Mutating an antibody Fv against a Gcp-like protein

The starting design is an antibody Fv set against a Gcp-like domain-containing protein from Candidatus Levybacteria, possibly a single domain of it.

Target: MVRLTIDTTDSAQVMVGLCIDEKEDKIVQDVERGNSQKVLLLIDTLLKQNRLHPTEIDEVEVNSGPGSFTGIKVGVSLANALGFALNVPVNGGISAKPKYE

Starting design: VH: EVQLQESGPSLVKPSQTLSLTCSVTGDSVSLGAQSWIRKFPGNKLEYMGYIRKRGKTNYHPSLKSRISITRDTSKNQYYLQLNSVTTEDTATYYCASLTDIVWGAGTTVTVSS VL: DIVLTQSPATLSVTPGDSVSLSCRASQSVFFMLHWYQQKSHESPRLLIKYISERDSGIPSRFSGSGSGTDFTLSINSVETEDFGMYFCQQALSRLITFGGGTKLEIK

A model of the two together, with the target as the first chain:
Amino acid sequence: MVRLTIDTTDSAQVMVGLCIDEKEDKIVQDVERGNSQKVLLLIDTLLKQNRLHPTEIDEVEVNSGPGSFTGIKVGVSLANALGFALNVPVNGGISAKPKYE
Amino acid sequence: EVQLQESGPSLVKPSQTLSLTCSVTGDSVSLGAQSWIRKFPGNKLEYMGYIRKRGKTNYHPSLKSRISITRDTSKNQYYLQLNSVTTEDTATYYCASLTDIVWGAGTTVTVSS
Amino acid sequence: DIVLTQSPATLSVTPGDSVSLSCRASQSVFFMLHWYQQKSHESPRLLIKYISERDSGIPSRFSGSGSGTDFTLSINSVETEDFGMYFCQQALSRLITFGGGTKLEIK
Repeated sequence: MVRLTIDTTDSAQVMVGLCIDEKEDKIVQDVERGNSQKVLLLIDTLLKQNRLHPTEIDEVEVNSGPGSFTGIKVGVSLANALGFALNVPVNGGISAKPKYE
Repeated sequence: EVQLQESGPSLVKPSQTLSLTCSVTGDSVSLGAQSWIRKFPGNKLEYMGYIRKRGKTNYHPSLKSRISITRDTSKNQYYLQLNSVTTEDTATYYCASLTDIVWGAGTTVTVSS
Repeated sequence: DIVLTQSPATLSVTPGDSVSLSCRASQSVFFMLHWYQQKSHESPRLLIKYISERDSGIPSRFSGSGSGTDFTLSINSVETEDFGMYFCQQALSRLITFGGGTKLEIK
């Protein structure tokens, strides 16, 4: 079981995490201006640190809010894109929906 | 630095099994996803399949009945077997690390009588 | 399966020209599109990962752009060492696929 976690709800930082058979690893990075490319590169870094390829991800979890409006859009959009392309659940379903409030 | 080197026969007869070995060397032996790719005459690339870090395999549907990708972690090697070859399997075969995005030098295999 | 269609199949240019190579996916591959260069008698070399991120050591004359289904590799001021084959690859499908390639050759 490989679970990717994404949390972009905080306007000051991005968190990406992996849970591999109950073992967790994560990256937290301060951000000046969040975007999908930066989050994707953090995910790539985390996978490489764990000797994994994206095709080994079994599920995605994303913090859908509440929090930063722009941050939530970035994280949820990226998580849903990965879930579709990998054909894996996002937050236990087909896709995540943002919670702005 | 991770390096990959293919080895095996350069000539195989039709209906036989093609068997290739990929030897992995370097600072750290990768236990990540490992794959085989081939390049046909005419420069078309085909991703044949891979073995995941956790041991499951994924194969190209057209090869699924004839292909086997395995590994031996004690020897830092992984293997391709392609059964019942025909002249259409003539190609340059590469092993590649999916996680390190590193390719071997390739080995040319000709299938002919 | 995700099919990647590259065009043109062959592009004949003079050194110093700037060129664009196209890769179109049959469905969205989002960010997981990569570009490789393969010269004669060499292994493929990663140029661009994740649409636009140059791999280490790749000259700045190479750039990638696009989104969703339509992607472009641009080479500004082609040099003689750039002639060869260029492939796009999608990496998110559990069946990983390559485009048919574009041959960049001297005019």

Numbering runs sequentially along each chain. Antibody residues are marked heavy or light, and all others are the target's. The heavy loops engage the stretch from N50 to D58, with salt bridges to R51 and D58. The light loops cover a largely nonpolar helical surface that includes L40, L41, L78, A81, F84, A85 and L86.

All structures here are computer predictions, and each outcome is calculated from the modelled interface, not measured. Each mutant is built on and compared with the incumbent, the best design so far.

1. Heavy S28 goes to D, A33 to Q and K53 to D. Heavy S28 has no lasting contact and A33 grazes target H53 and E56, while heavy K53 hydrogen-bonds with N50 and E56 and lies against R51 and L52. The mutant comes out far behind in the prediction, with no reliable placement. Reversing the charge of the well-connected lysine is a plausible cause.

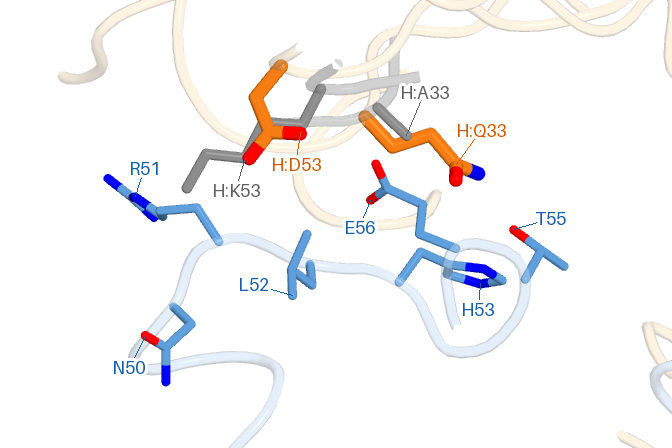
Heavy K53D and A33Q overlaid on the earlier pose near N50, R51, H53 and E56, with old side chains gray, new ones orange and target residues blue. Only one of the repeated predictions is pictured each time, with dashes for its possible hydrogen bonds; only those that persist from model to model count as bonds in the text.

2. The mutations are F to E at light 31, which touches L40 and L78, and Y to V at light 50, which touches L40 and D44. The prediction puts this pair far behind, and its pose is uncertain. Trading two rings for an acid and a short branch probably covers the leucines poorly.

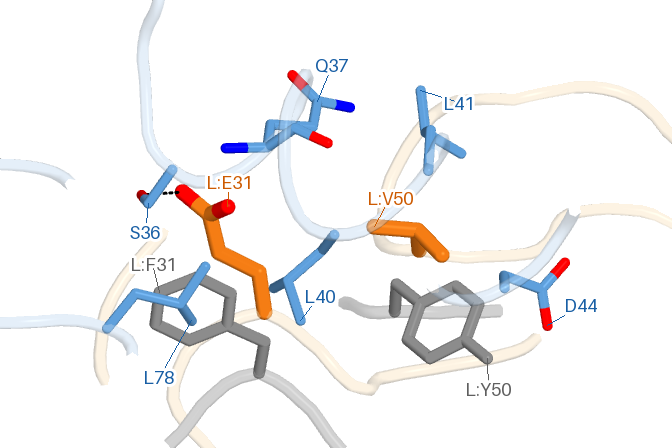
Light F31E and Y50V with L40, L41, D44 and L78.

3. Heavy T99, in CDR-H3 against R51, L52 and H53, becomes S. Light F30, against A81 and F84, becomes M. This mutant falls far behind and finds no dependable pose. Losing the threonine's methyl or the ring could loosen the packing.

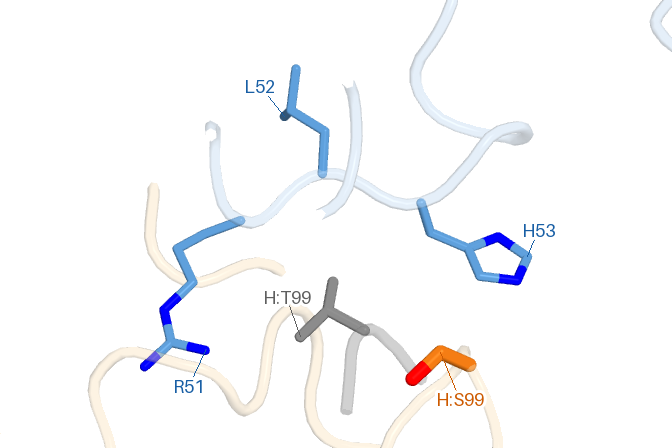
Heavy T99S overlaid on the earlier pose beside R51, L52 and H53.

4. Heavy S30 goes to E, Y50 to H and K53 to E. The first two only brush R51 and T55, respectively, while the lysine spans N50 to E56. The result is far behind, with no trustworthy pose. As in mutant 1, an acid at heavy 53 may be unwelcome near E56, though neither mutant isolates it.

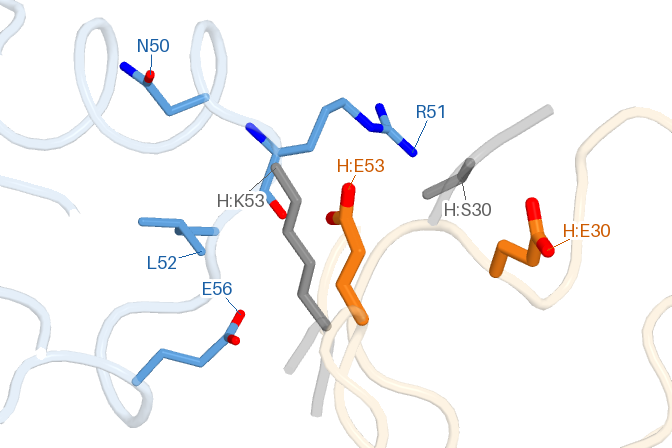
Heavy K53E and S30E with N50, R51, L52 and E56.

5. Heavy G32, skimming R51, becomes R; heavy L98, against H53, becomes K; and light F30, over A81 and F84, becomes T. These come out far behind in the prediction, without a settled pose. The added positive charges may be repelled by R51.

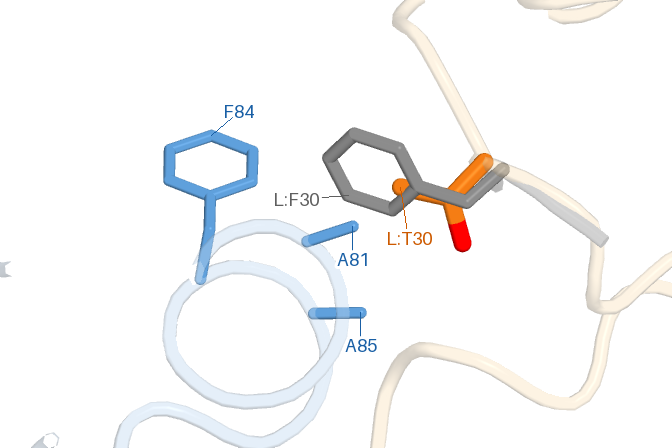
Light F30T overlaid on the earlier pose near A81, F84 and A85.

6. Light F30 goes to S, F31 to L and Y50 to F, changing the rings that cover A81 and F84, L40 and L78, and L40 and D44. The mutant comes out about level, and the incumbent stays. Light S30 loses contact, but light L31 meets S36, Q37 and L40. Light F50 lies along L40, L41 and D44 and hydrogen-bonds to Q37 through its backbone. These contacts may offset the lost ring.

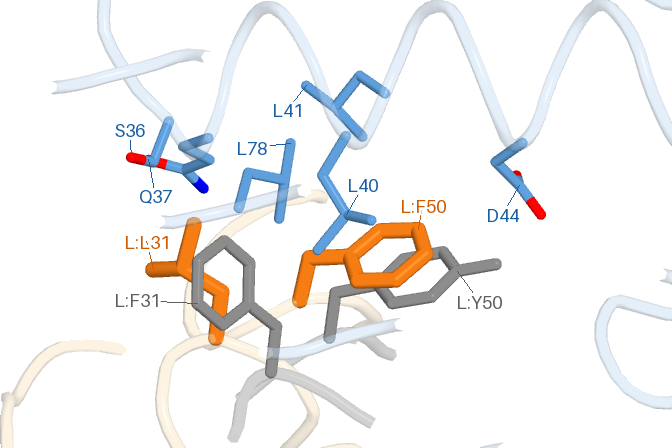
Light Y50F and F31L with Q37, L40, L41 and D44.

7. Heavy S28 goes to Y and T99 to Q, and light F30 to W and F31 to I. The serine has no regular partner, the threonine meets R51 through H53, and the rings cover the helices. In the prediction the set lands behind. Its pose is too uncertain to show which mutation is responsible.

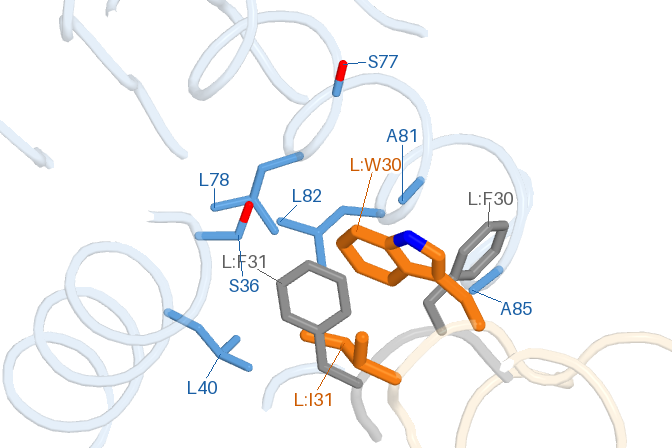
Light F30W and F31I overlaid on the earlier pose near L40, L78, A81 and L82.

8. Heavy L98, against H53, becomes R. Light F31 and Y50, both on L40, become M and R, and light S52, grazing Q37, becomes R. The mutant trails far behind and cannot be placed reliably. So much positive charge probably suits neither the leucines nor the surface around K48 and R51.

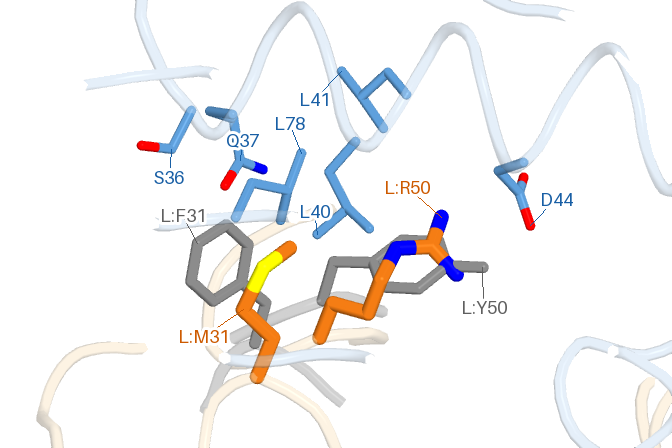
Light F31M and Y50R overlaid on the earlier pose near L40, L41, D44 and L78.

9. The mutations are Y to F at heavy 50, which brushes T55, and L to F at light 92, which rests on A85 and L86. The prediction places them behind, with an unresolved pose. The missing hydroxyl or crowding at A85 could be responsible.

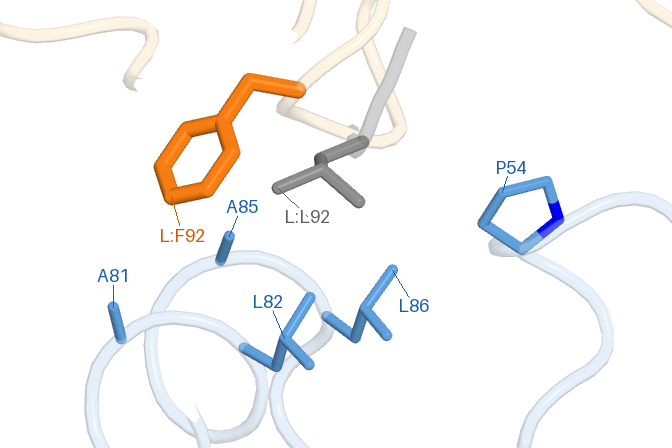
Light L92F with P54, A81, A85 and L86.

10. Heavy L31, with no lasting contact, becomes S, and heavy T99, against R51 through H53, becomes V. Light M32, on P54, becomes Q, and light R94, hydrogen-bonded to the T55 and I57 backbone, becomes K. This mutant comes out ahead in the prediction and becomes the incumbent. Heavy S31 hydrogen-bonds to R51 through both side chain and backbone, and heavy V99 leans on R51. Light Q32 keeps P54, while light K94 loses the arginine's bonds. Heavy Y50 gains a hydrogen bond to T55. The new polar contacts may explain the gain, but no mutation is tested alone.

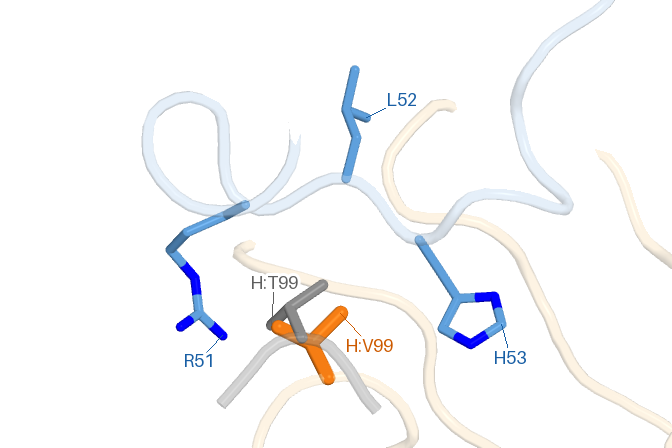
Heavy T99V with R51, L52 and H53.

11. Heavy G32, skimming R51, goes to A; heavy L98, against H53, to M; and light E53, now without a regular partner, to Q. The prediction puts the mutant ahead, and all three carry forward. The mutated positions keep much the same contacts. Elsewhere, heavy V99 reaches L52 and light K94 bonds to the I57 backbone, while heavy S31 loses its bonds to R51. This mixed exchange does not clearly explain the improvement.

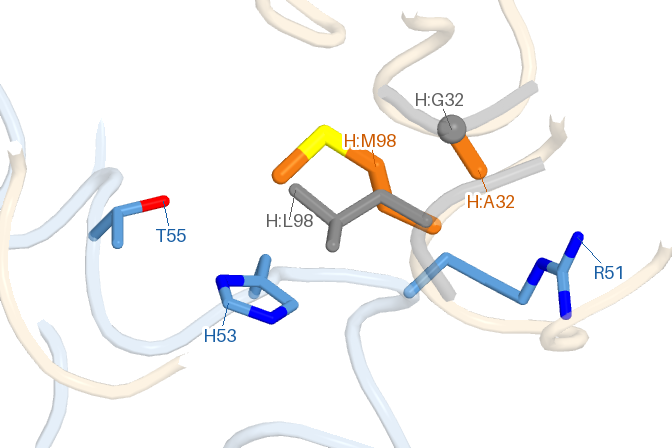
Heavy L98M and G32A with R51, H53 and T55.

12. Heavy Q34, which makes no steady contact, becomes R, and heavy R54, now salt-bridged to D21, becomes D. The pair comes out ahead and takes over as incumbent. Both now sit near like charges, heavy R34 by R51 and heavy D54 by D58, which should be unfavorable. However, heavy S31 regains a hydrogen bond to R51 and heavy R52 gains one to the E56 backbone, although light K94 loses its bond. The benefit may therefore be indirect, through how the loops settle.

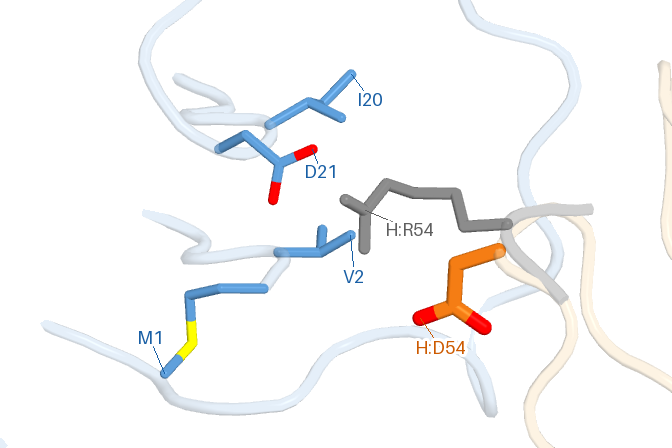
Heavy R54D with M1, V2, I20 and D21.

13. Heavy Y50, hydrogen-bonded to T55, becomes F. Heavy R52, bonded to the E56 backbone and salt-bridged to D58, becomes N. Light F31, now on L40, L41 and D44, becomes L. The mutant finishes behind in the prediction. All three still pack against the target, but the two hydrogen bonds and the salt bridge vanish, the likely cost.

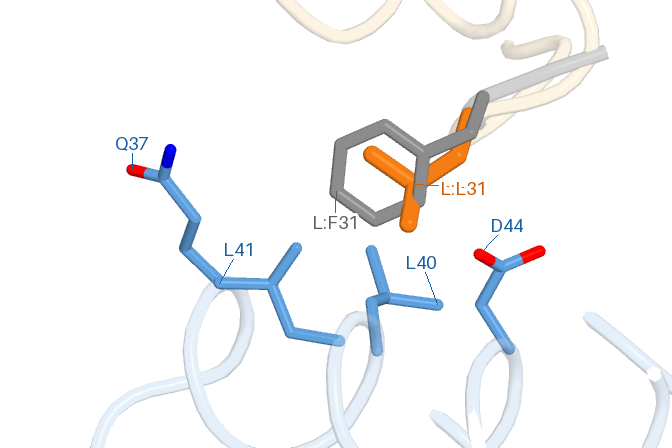
Light F31L with Q37, L40, L41 and D44.

14. The mutations are D to E at heavy 27, which pairs with R51, and R to S at heavy 52, which holds E56 and D58. This pair comes out behind the incumbent. Heavy E27 keeps its salt bridge, whereas heavy S52 merely touches E56. A short neutral side chain apparently cannot replace the arginine's reach and charge.

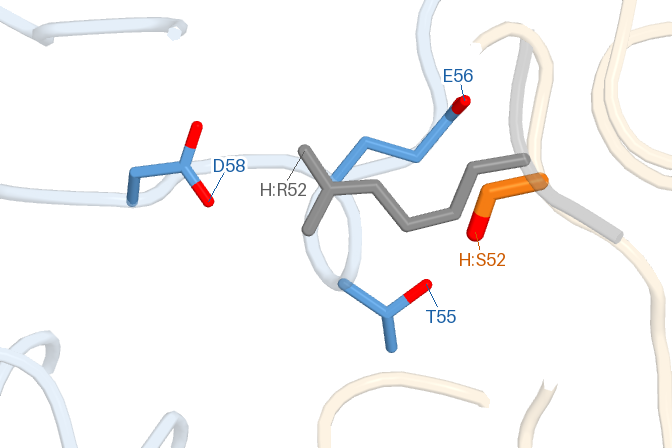
Heavy R52S with T55, E56 and D58.

15. Heavy S31, hydrogen-bonded to R51, goes to G, and heavy V99, against L52 and H53, goes to Y. Light F30, now covering L40, A81 and L82, goes to N. The prediction leaves them far behind. Heavy G31 still bonds to R51 through its backbone, but heavy Y99 shifts to K48 and R51, light N30 loses contact, and heavy Y50 loses its T55 bond. The tyrosine may be too large for the valine's place.

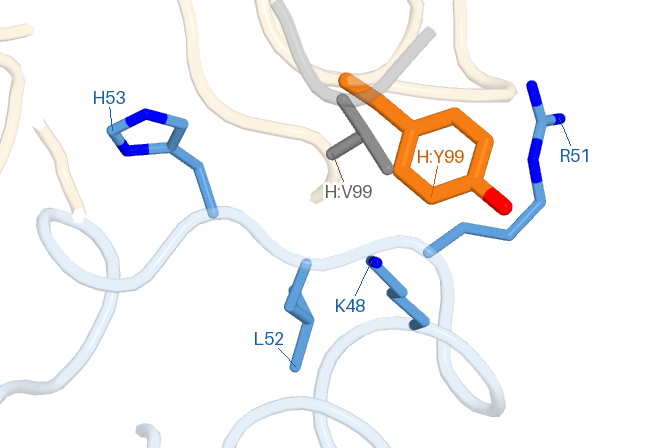
Heavy V99Y with K48, R51, L52 and H53.

16. Heavy R52, the partner of E56 and D58, becomes F, and light F30, over L40, A81 and L82, becomes L. The mutant comes out far behind. Light L30 keeps the same neighbors, but heavy F52 only rests against E56, and heavy Y50 loses its T55 bond. Light Y50 gains a bond to D44, while light K49 nears the like-charged K48. Losing the arginine's polar contacts again seems the likeliest cause.

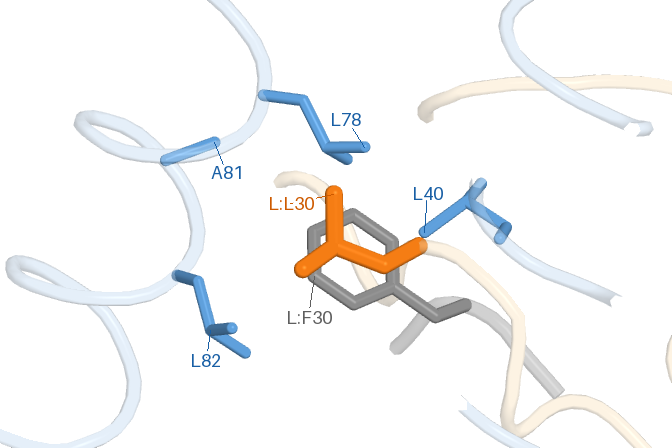
Light F30L with L40, L78, A81 and L82.

17. Heavy S31, bonded to R51, becomes T. Light F31, on L40, L41 and D44, becomes R, while light Y50 and K94, against K48 and T55 respectively, both become G. The set falls far behind in the prediction. Heavy T31 keeps the hydrogen bond, but light R31 only grazes Q37, light G50 loses contact and light G94 just skims T55. Lost light-chain packing probably accounts for the drop.

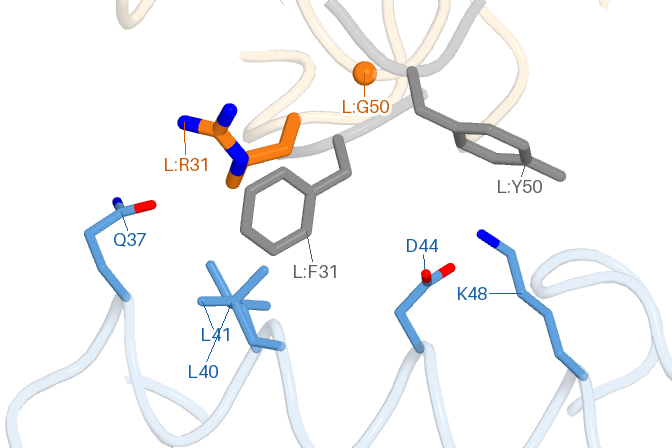
Light F31R and Y50G with Q37, L40, L41, D44 and K48.

The best design is mutant 12, which also carries the mutations of mutants 10 and 11. It comes out far ahead of the start in the prediction, with a confidently modelled interface.

Final design: VH: EVQLQESGPSLVKPSQTLSLTCSVTGDSVSSAARSWIRKFPGNKLEYMGYIRKDGKTNYHPSLKSRISITRDTSKNQYYLQLNSVTTEDTATYYCASMVDIVWGAGTTVTVSS VL: DIVLTQSPATLSVTPGDSVSLSCRASQSVFFQLHWYQQKSHESPRLLIKYISQRDSGIPSRFSGSGSGTDFTLSINSVETEDFGMYFCQQALSKLITFGGGTKLEIK

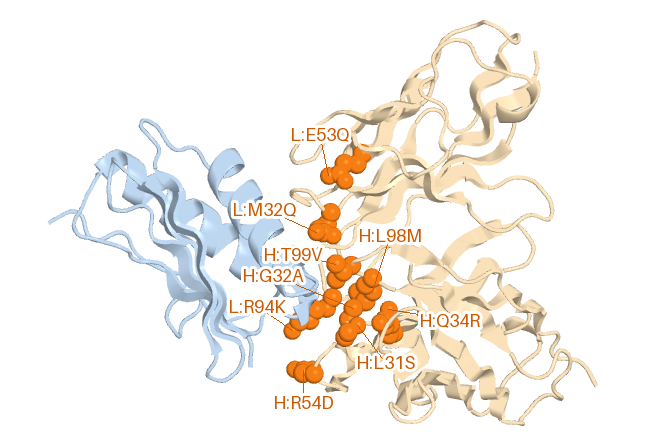
The final complex, with the target pale blue, the antibody pale orange and side chains that differ from the start as orange spheres.

The predictions favor a binder that meets the target's N50 to D58 stretch with polar partners. Heavy D27 and D100 supply acids for R51, and heavy S31 adds a hydroxyl. Heavy Y50 bonds to T55, heavy R52 to E56 and D58, and heavy K53 to N50 and E56. Around L52 and H53, they favor an uncharged chain such as methionine at heavy 98 and a compact branched one such as valine at heavy 99.

On the helices, they favor nonpolar cover from light F30, F31 and L92 over L40, L41, A81, L82 and A85, with an aromatic ring at light 50. Serine at light 30 breaks even only alongside leucine at light 31 and phenylalanine at light 50.

The changes to avoid are acids at heavy 53, bases at heavy 98, charges at light 31, and loss of the heavy R52 side chain or the heavy Y50 hydroxyl. Each appears only in combination with other mutations, so these are trends in the predictions, not isolated effects.